The starting design was an antibody Fv modelled against a YolD-like family protein from Bacillaceae, with loops from both VH and VL resting on the target's helices, strands and loops.

Target sequence: MSLHDRGTKKWTAMMLPEHIELLKKMWEEDDYKEKPILDEQQIEEMEFKLQDALHNNLTVEIKYYDKPHYCMARGKLKLINARTGLLRLGEKEIAIENVIDVYID

Starting design: VH: EVQLVESGGGLVQPGGSLRLSCAASGFTLRKFIMNWVRQAPGKGLEWVGEIIKLLTTVTTHYAESVKGRFTISRDDSKNSLYLQMNSLKTEDTAVYYCARLLPRRSSDDDEPVRTAPWGQGTTVTVSS VL: DIVMTQTPLSLSVTPGQPASISCKSSQSLLPGINITLLNWVLQKPGQSPQRLIYEVSNRDSGVPDRFSGSGSGTDFTLKISRVEAEDVGVYYCMQLYTNTTFGQGTKLEIK

Folding the sequences together gives this model.
Amino acid sequence: MSLHDRGTKKWTAMMLPEHIELLKKMWEEDDYKEKPILDEQQIEEMEFKLQDALHNNLTVEIKYYDKPHYCMARGKLKLINARTGLLRLGEKEIAIENVIDVYID
Amino acid sequence: EVQLVESGGGLVQPGGSLRLSCAASGFTLRKFIMNWVRQAPGKGLEWVGEIIKLLTTVTTHYAESVKGRFTISRDDSKNSLYLQMNSLKTEDTAVYYCARLLPRRSSDDDEPVRTAPWGQGTTVTVSS
Amino acid sequence: DIVMTQTPLSLSVTPGQPASISCKSSQSLLPGINITLLNWVLQKPGQSPQRLIYEVSNRDSGVPDRFSGSGSGTDFTLKISRVEAEDVGVYYCMQLYTNTTFGQGTKLEIK
Repeated sequence: MSLHDRGTKKWTAMMLPEHIELLKKMWEEDDYKEKPILDEQQIEEMEFKLQDALHNNLTVEIKYYDKPHYCMARGKLKLINARTGLLRLGEKEIAIENVIDVYID
Repeated sequence: EVQLVESGGGLVQPGGSLRLSCAASGFTLRKFIMNWVRQAPGKGLEWVGEIIKLLTTVTTHYAESVKGRFTISRDDSKNSLYLQMNSLKTEDTAVYYCARLLPRRSSDDDEPVRTAPWGQGTTVTVSS
Repeated sequence: DIVMTQTPLSLSVTPGQPASISCKSSQSLLPGINITLLNWVLQKPGQSPQRLIYEVSNRDSGVPDRFSGSGSGTDFTLKISRVEAEDVGVYYCMQLYTNTTFGQGTKLEIK
């Protein structure tokens, strides 16, 4: 899901600066997400993809929760460390518990 | 209050078997890496093994000295950790501790529960 | 397995004096992650082990600030700035990277 607003943005062109700032704040709050609850099948599929990518040194795209937003990161999956609960994607470290989805290629 | 309580130790002959239990309270045991550590009389600490859950996969790892003879398991409904010890040897004589050695990491942040509880230990004596 | 070597194995210290314990690993504890999983544990006489320091230098709750940990790579140190009677026991360093291994222990006694 990539679209924040499916319609035109004509409405914002007619507003005062202070009203525009209030609307931006409201839009930011509308984008706030909660950490999703994944079912066991989703977690199993995701785990398989992570292991495959680690074993074969693949580049992946990872969707993860970084409160209060969903974020995306892309890179080679270099490390999954069960002891720290972190994975390393390029130079970025992501808590495995916060991973929502994994896309290979 | 976070606690670990071991039980099931005792006297056993070489070649025998014994099952140790570790009851956890104050935290959900399956959310953490759990460890067994032992201490032979007058000796230092020796790691025995661990049980890890990463996503859906549960794995166990063991010290070479016990691999193939010891099995770690847990029962999430009883919030308990187990050590099944088979083919016991006199060198397995020790006090056995269950312990939480590593914090859990999450962006939910309750910063990982920082306590690293050890149980009081249960004594296993392997003797003819 | 990563071997952890502690020196000295025994210390006898006059109260109020400093103490220092060295822990050396057979392999660097830096590779692969930004967190150095090196802890210090104290076992007081007749008690179960208790963590003092985690991740090289962080004191656990309730641990006095006279305890400090430092080091990187293969060389780690626990220092006690002023030893007190309650500090007696055996100190272990431990690494937790691939499995867990402990140093041999350093017994601290009051002179």

Every structure and binding outcome here was a computed prediction, and none was measured. Numbering runs sequentially along each chain; antibody residues carry VH or VL, and unprefixed residues belong to the target.

Target R83 formed a salt bridge with VH E50, lay against VH I33 and VH L102, and hydrogen-bonded to the backbone of VL L96 and VL T98. In CDR-H2, VH L54 and VH L55 together covered I43, A82 and I96, while VH T56 and VH T57 hydrogen-bonded to E47. CDR-H3 reached E97, N98 and K35, and CDR-L1 lay across N81, T84, L86 and E93.

In the VH R104K variant, the predicted interaction with the target was weakened. The arginine had leaned on E97 and formed a salt bridge with it, whereas the lysine found no lasting contact. The charge was unchanged, so arginine's longer reach may have mattered in this parent.

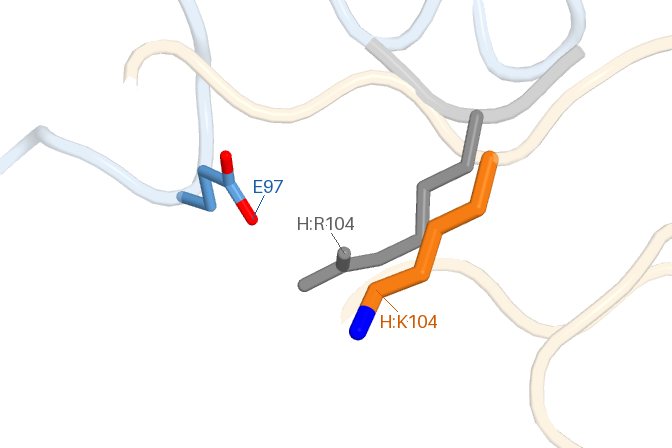
VH R104K beside target E97, with the old side chain in gray, the new one in orange and the target in blue. Only one of the repeated predictions is pictured each time, with dashes for its possible hydrogen bonds; the description keeps to bonds found in a majority of the models.

I read VH I33L with VH L55V as a large loss for predicted binding. VH I33 had flanked R83, and VH L55 had rested on I43, E47 and I96; the variant could not be placed reliably. Valine may have been too short for that patch, but either mutation could have been responsible.

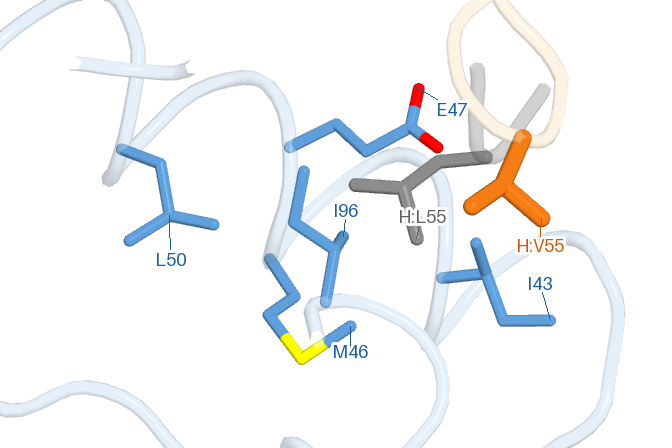
VH L55V among target I43, M46, E47, L50 and I96.

The binder bearing VL L37V was predicted to underperform the parent. Leucine had sat against T84, which the shorter valine only grazed, and the backbone of VL N34 lost its hydrogen bond to E93. New packing of VH L54 against E47 and I80 apparently did not compensate.

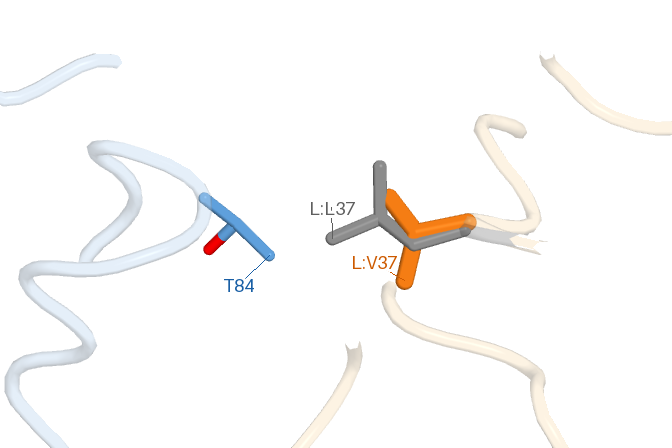
VL L37V near target T84, with the parent laid onto the variant's pose.

In the VH E50H variant, the modelled interaction was greatly weakened. Glutamate had supplied the countercharge to R83, and with histidine no dependable pose emerged. A mostly neutral ring was probably a poor substitute in that salt bridge.

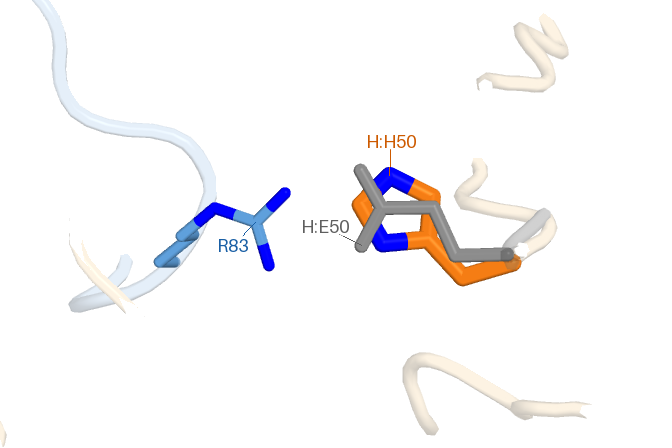
VH E50H near target R83, with the variant laid onto the parent's pose.

The way I saw it, VH E50W was a large loss for computed binding. It too removed the acid paired with R83 and left the pose uncertain. Tryptophan's bulk may have added crowding, but the missing negative charge was the simplest explanation for both replacements.

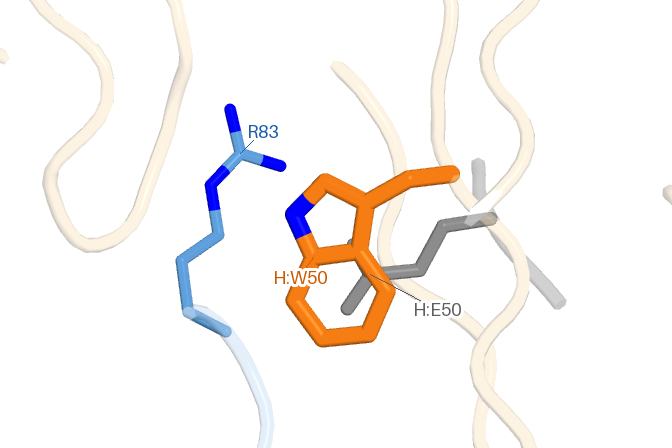
VH E50W beside target R83.

The binder bearing VH L55F and VH L102R fell far short of the parent in the prediction. The leucines had contacted the I43, E47 and I96 patch and R83, respectively, and no convincing placement remained. A large ring could have crowded the patch and arginine could have repelled R83, though the pair did not separate these effects.

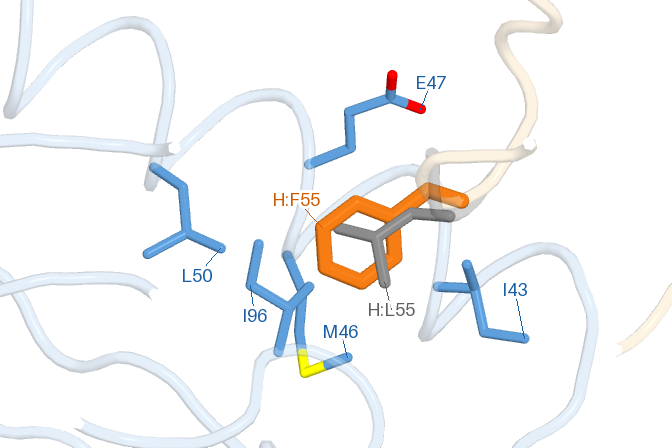
VH L55F among target I43, M46, E47, L50 and I96.

With VH L55Q and VH L102D, the predicted interaction was weakened. The glutamine kept I43, touched E97 and made a backbone hydrogen bond to E47, but left I96, while the aspartate hardly reached R83 despite its opposite charge. The pose shifted, VH L54 also left I96, and VH R104 lost its salt bridge to E97. Fresh CDR-H2 contacts with E40 and E47 seemed insufficient to offset this.

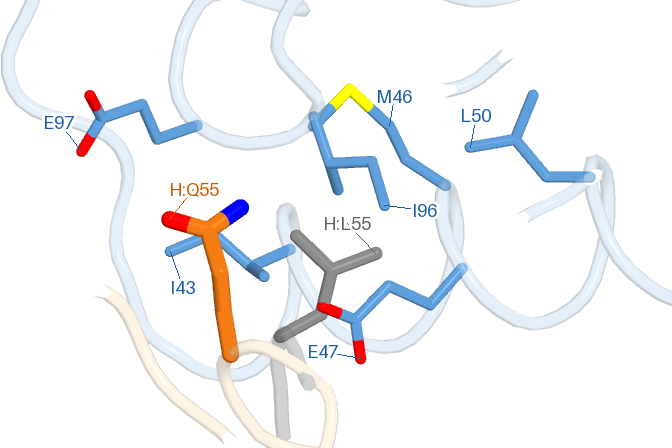
VH L55Q with target I43, M46, E47, L50, I96 and E97.

I counted VH I52V with VH T56Q as a loss for predicted binding. VH I52 had only brushed A82, whereas VH T56 had lain against I43 and E44 and bonded to E47 through both backbone and side chain. The new pose was too uncertain to read. Glutamine may have been too long to replace the hydroxyl, although VH I52V could also have altered the loop.

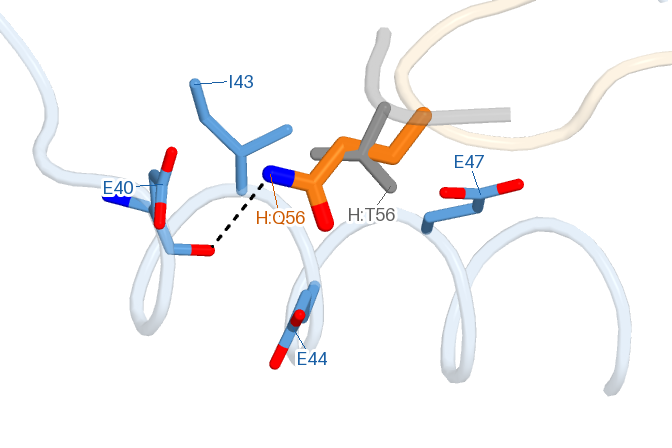
VH T56Q beside target E40, I43, E44 and E47.

The binder bearing VH T57P was predicted to underperform the parent by a wide margin. Threonine had hydrogen-bonded to E47, and the variant had no trustworthy pose. Proline lacks both a hydroxyl and a backbone NH, and its ring may also have distorted CDR-H2.

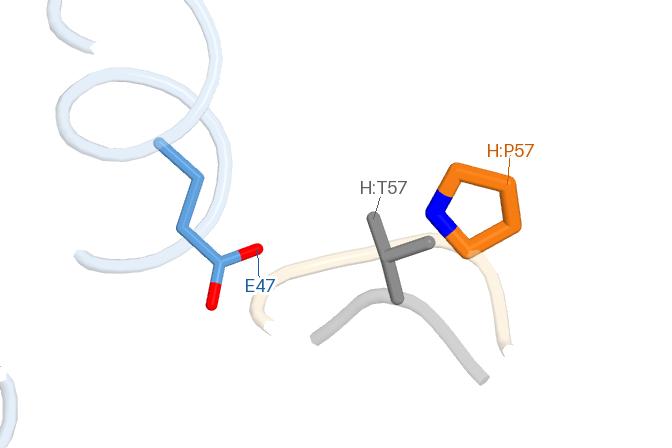
VH T57P beside target E47.

In the VH T56S variant, the predicted interaction was strengthened. Serine kept the backbone and side-chain hydrogen bonds to E47 while giving up packing against I43 and E44. Elsewhere, VL I33 gained contact with L79 and VL L96 lost its backbone bond to R83. Keeping the hydroxyl without the methyl may have eased the fit against the helix. This variant became the parent.

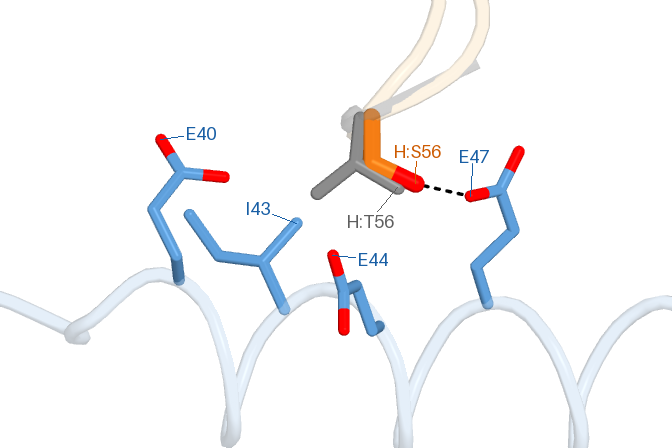
VH T56S beside target E40, I43, E44 and E47.

To my eye, VH T57G with VL I33L was a large loss for modelled binding. The threonine had bonded to E47 and the isoleucine had rested on L79, L86 and E93; afterwards the placement was unreliable. Glycine removed a hydroxyl and may have loosened CDR-H2, but this pair alone could not assign the cause.

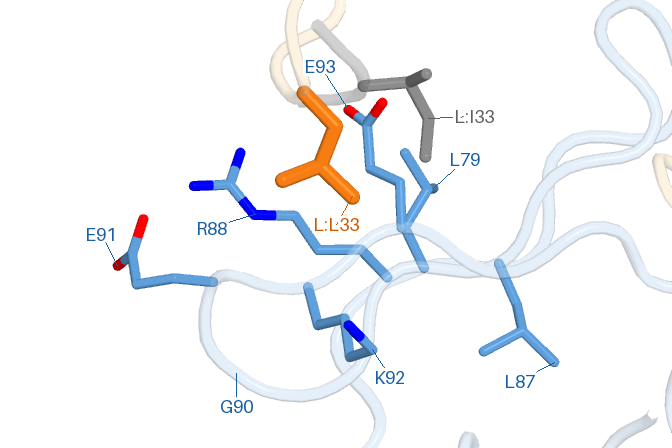
VL I33L near target L79, R88, E91 and E93, with the variant laid onto the parent's pose.

The binder bearing VH L102N and VL N99P was predicted to perform far below the parent. Asparagine scarcely met R83 where leucine had packed, and proline lost the faint contact that VL N99 had made with it. VL T98 switched from a backbone to a side-chain bond with R83, so several sides of the arginine's pocket appeared disturbed.

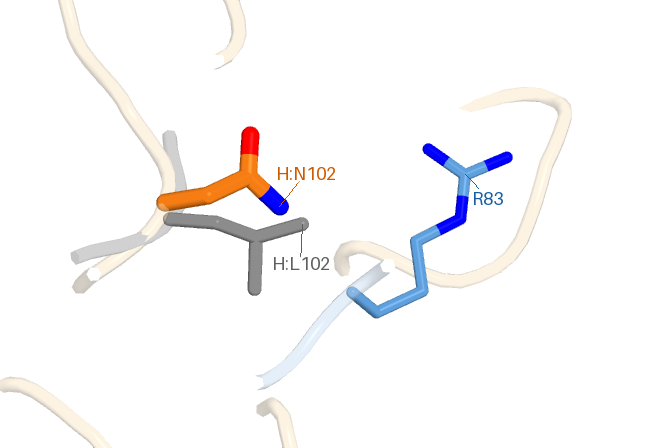
VH L102N beside target R83.

In the variant with VH S107N and VL P31A, the computed interaction was strengthened. VH N107 exchanged serine's hydrogen bonds to N98 for one to the backbone of Y65, and VL A31 lightly touched N81 and T84, where proline had made no steady contact. Backbone bonds formed from VL I33 to E93 and from VL L96 and VL N99 to R83, while VL G32 lost its bond to R88 and VL I33 left L79 and L86. The loops may have settled more favorably, but neither mutation could be credited alone. Both were carried into the new parent.

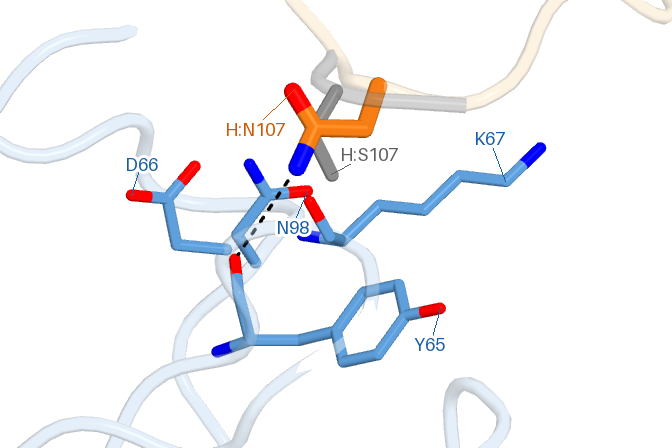
VH S107N among target Y65, D66, K67 and N98.

I judged VH L102N on its own a loss for predicted binding. Close packing against R83 dwindled to a glancing touch, and VL L96 and VL N99 lost their backbone bonds to it, although VL T98 gained one. Leucine's nonpolar surface probably helped hold the arginine in position for CDR-L3.

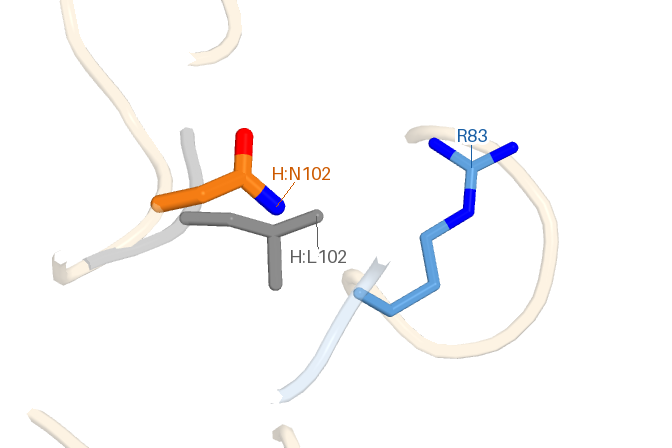
VH L102N next to target R83.

The binder bearing VH P112K and VL I33L was predicted to perform like the parent, which was retained. Neither proline nor lysine at VH 112 held a target contact. VL L33 kept the packing and backbone bond to E93 and added contact with R88. This tolerance pointed toward VH T57G as the cause of the earlier loss, though the parent had since changed.

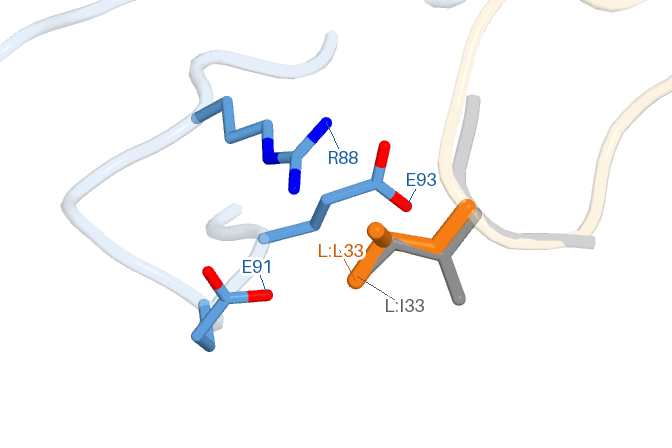
VL I33L beside target R88, E91 and E93.

With VH L102N and VL G32S, the modelled interaction was weakened. The asparagine made no sustained contact with R83, and the serine, near L86 and E93, stayed as marginal as glycine had been. VL L96 and VL N99 again lost their bonds to R83, and VH N107 lost its bond to Y65. The result resembled VH L102N alone, with no sign of rescue by the serine.

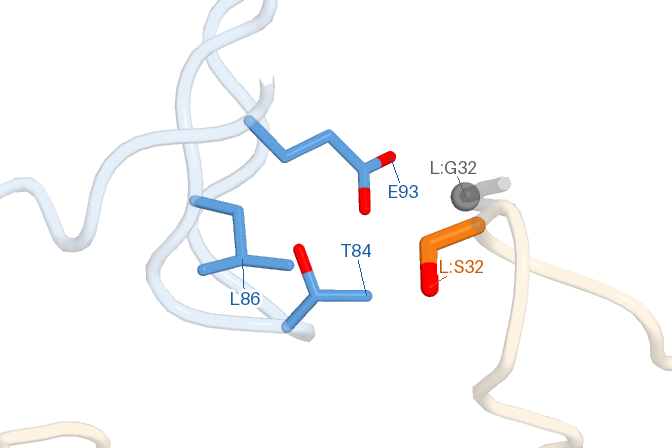
VL G32S near target T84, L86 and E93.

As I saw it, VH R104K in the current parent was a non-event for predicted binding, and it was not kept. This time lysine preserved both the packing and the salt bridge with E97. VH S106 lost its bond to E97, while VH N107 and VH D108 gained contact with N98 and K67, respectively. The intervening mutations may have brought E97 within lysine's reach.

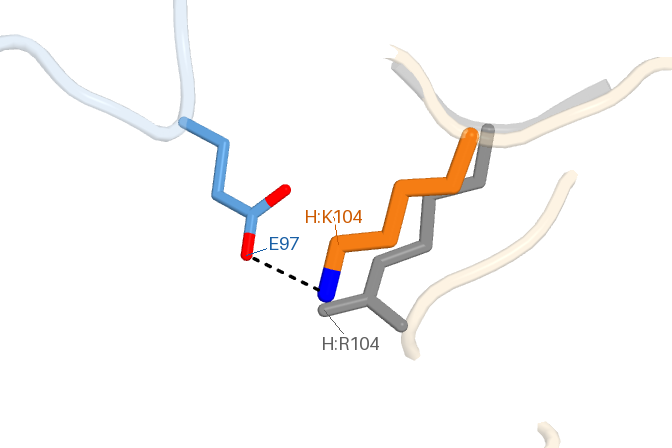
VH R104K next to target E97.

The best design overall carried VH T56S, VH S107N and VL P31A. Its predicted binding was far better than that of the start, although confidence in its modelled interface was only moderate.

Final design: VH: EVQLVESGGGLVQPGGSLRLSCAASGFTLRKFIMNWVRQAPGKGLEWVGEIIKLLSTVTTHYAESVKGRFTISRDDSKNSLYLQMNSLKTEDTAVYYCARLLPRRSNDDDEPVRTAPWGQGTTVTVSS VL: DIVMTQTPLSLSVTPGQPASISCKSSQSLLAGINITLLNWVLQKPGQSPQRLIYEVSNRDSGVPDRFSGSGSGTDFTLKISRVEAEDVGVYYCMQLYTNTTFGQGTKLEIK

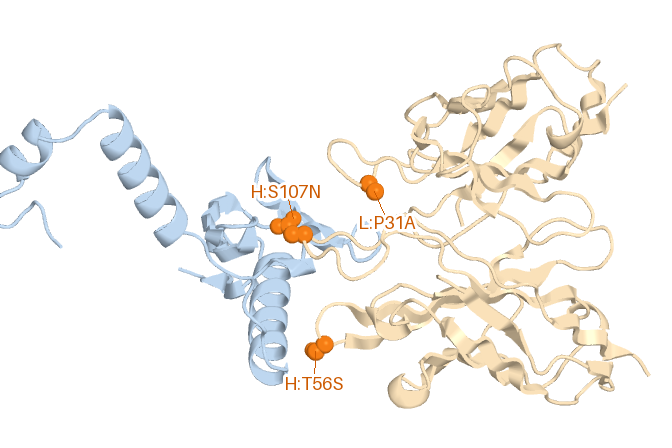
The whole final complex, with the target in pale blue, the binder in pale orange and the side chains that differ from the start as orange spheres.

The predictions favored a binder that enclosed target R83, with glutamate at VH 50, leucine at VH 102 and the CDR-L3 backbone within hydrogen-bonding distance. They favored leucines at VH 54 and VH 55 over I43, A82 and I96, and small hydroxyl side chains facing E47: serine at VH 56 and threonine at VH 57. E97 was best met by a positive charge at VH 104, where arginine was more dependable than lysine. Asparagine at VH 107 and alanine at VL 31 were supported as a pair, and leucine was preferred to valine at VL 37 in the starting design.

The changes to avoid, by these predictions, were removing the acid at VH 50, putting proline at VH 57 and making VH 102 polar. Replacing leucine at VH 55, lengthening VH 56 and putting glycine at VH 57 also looked unfavorable, though each was seen only alongside another mutation.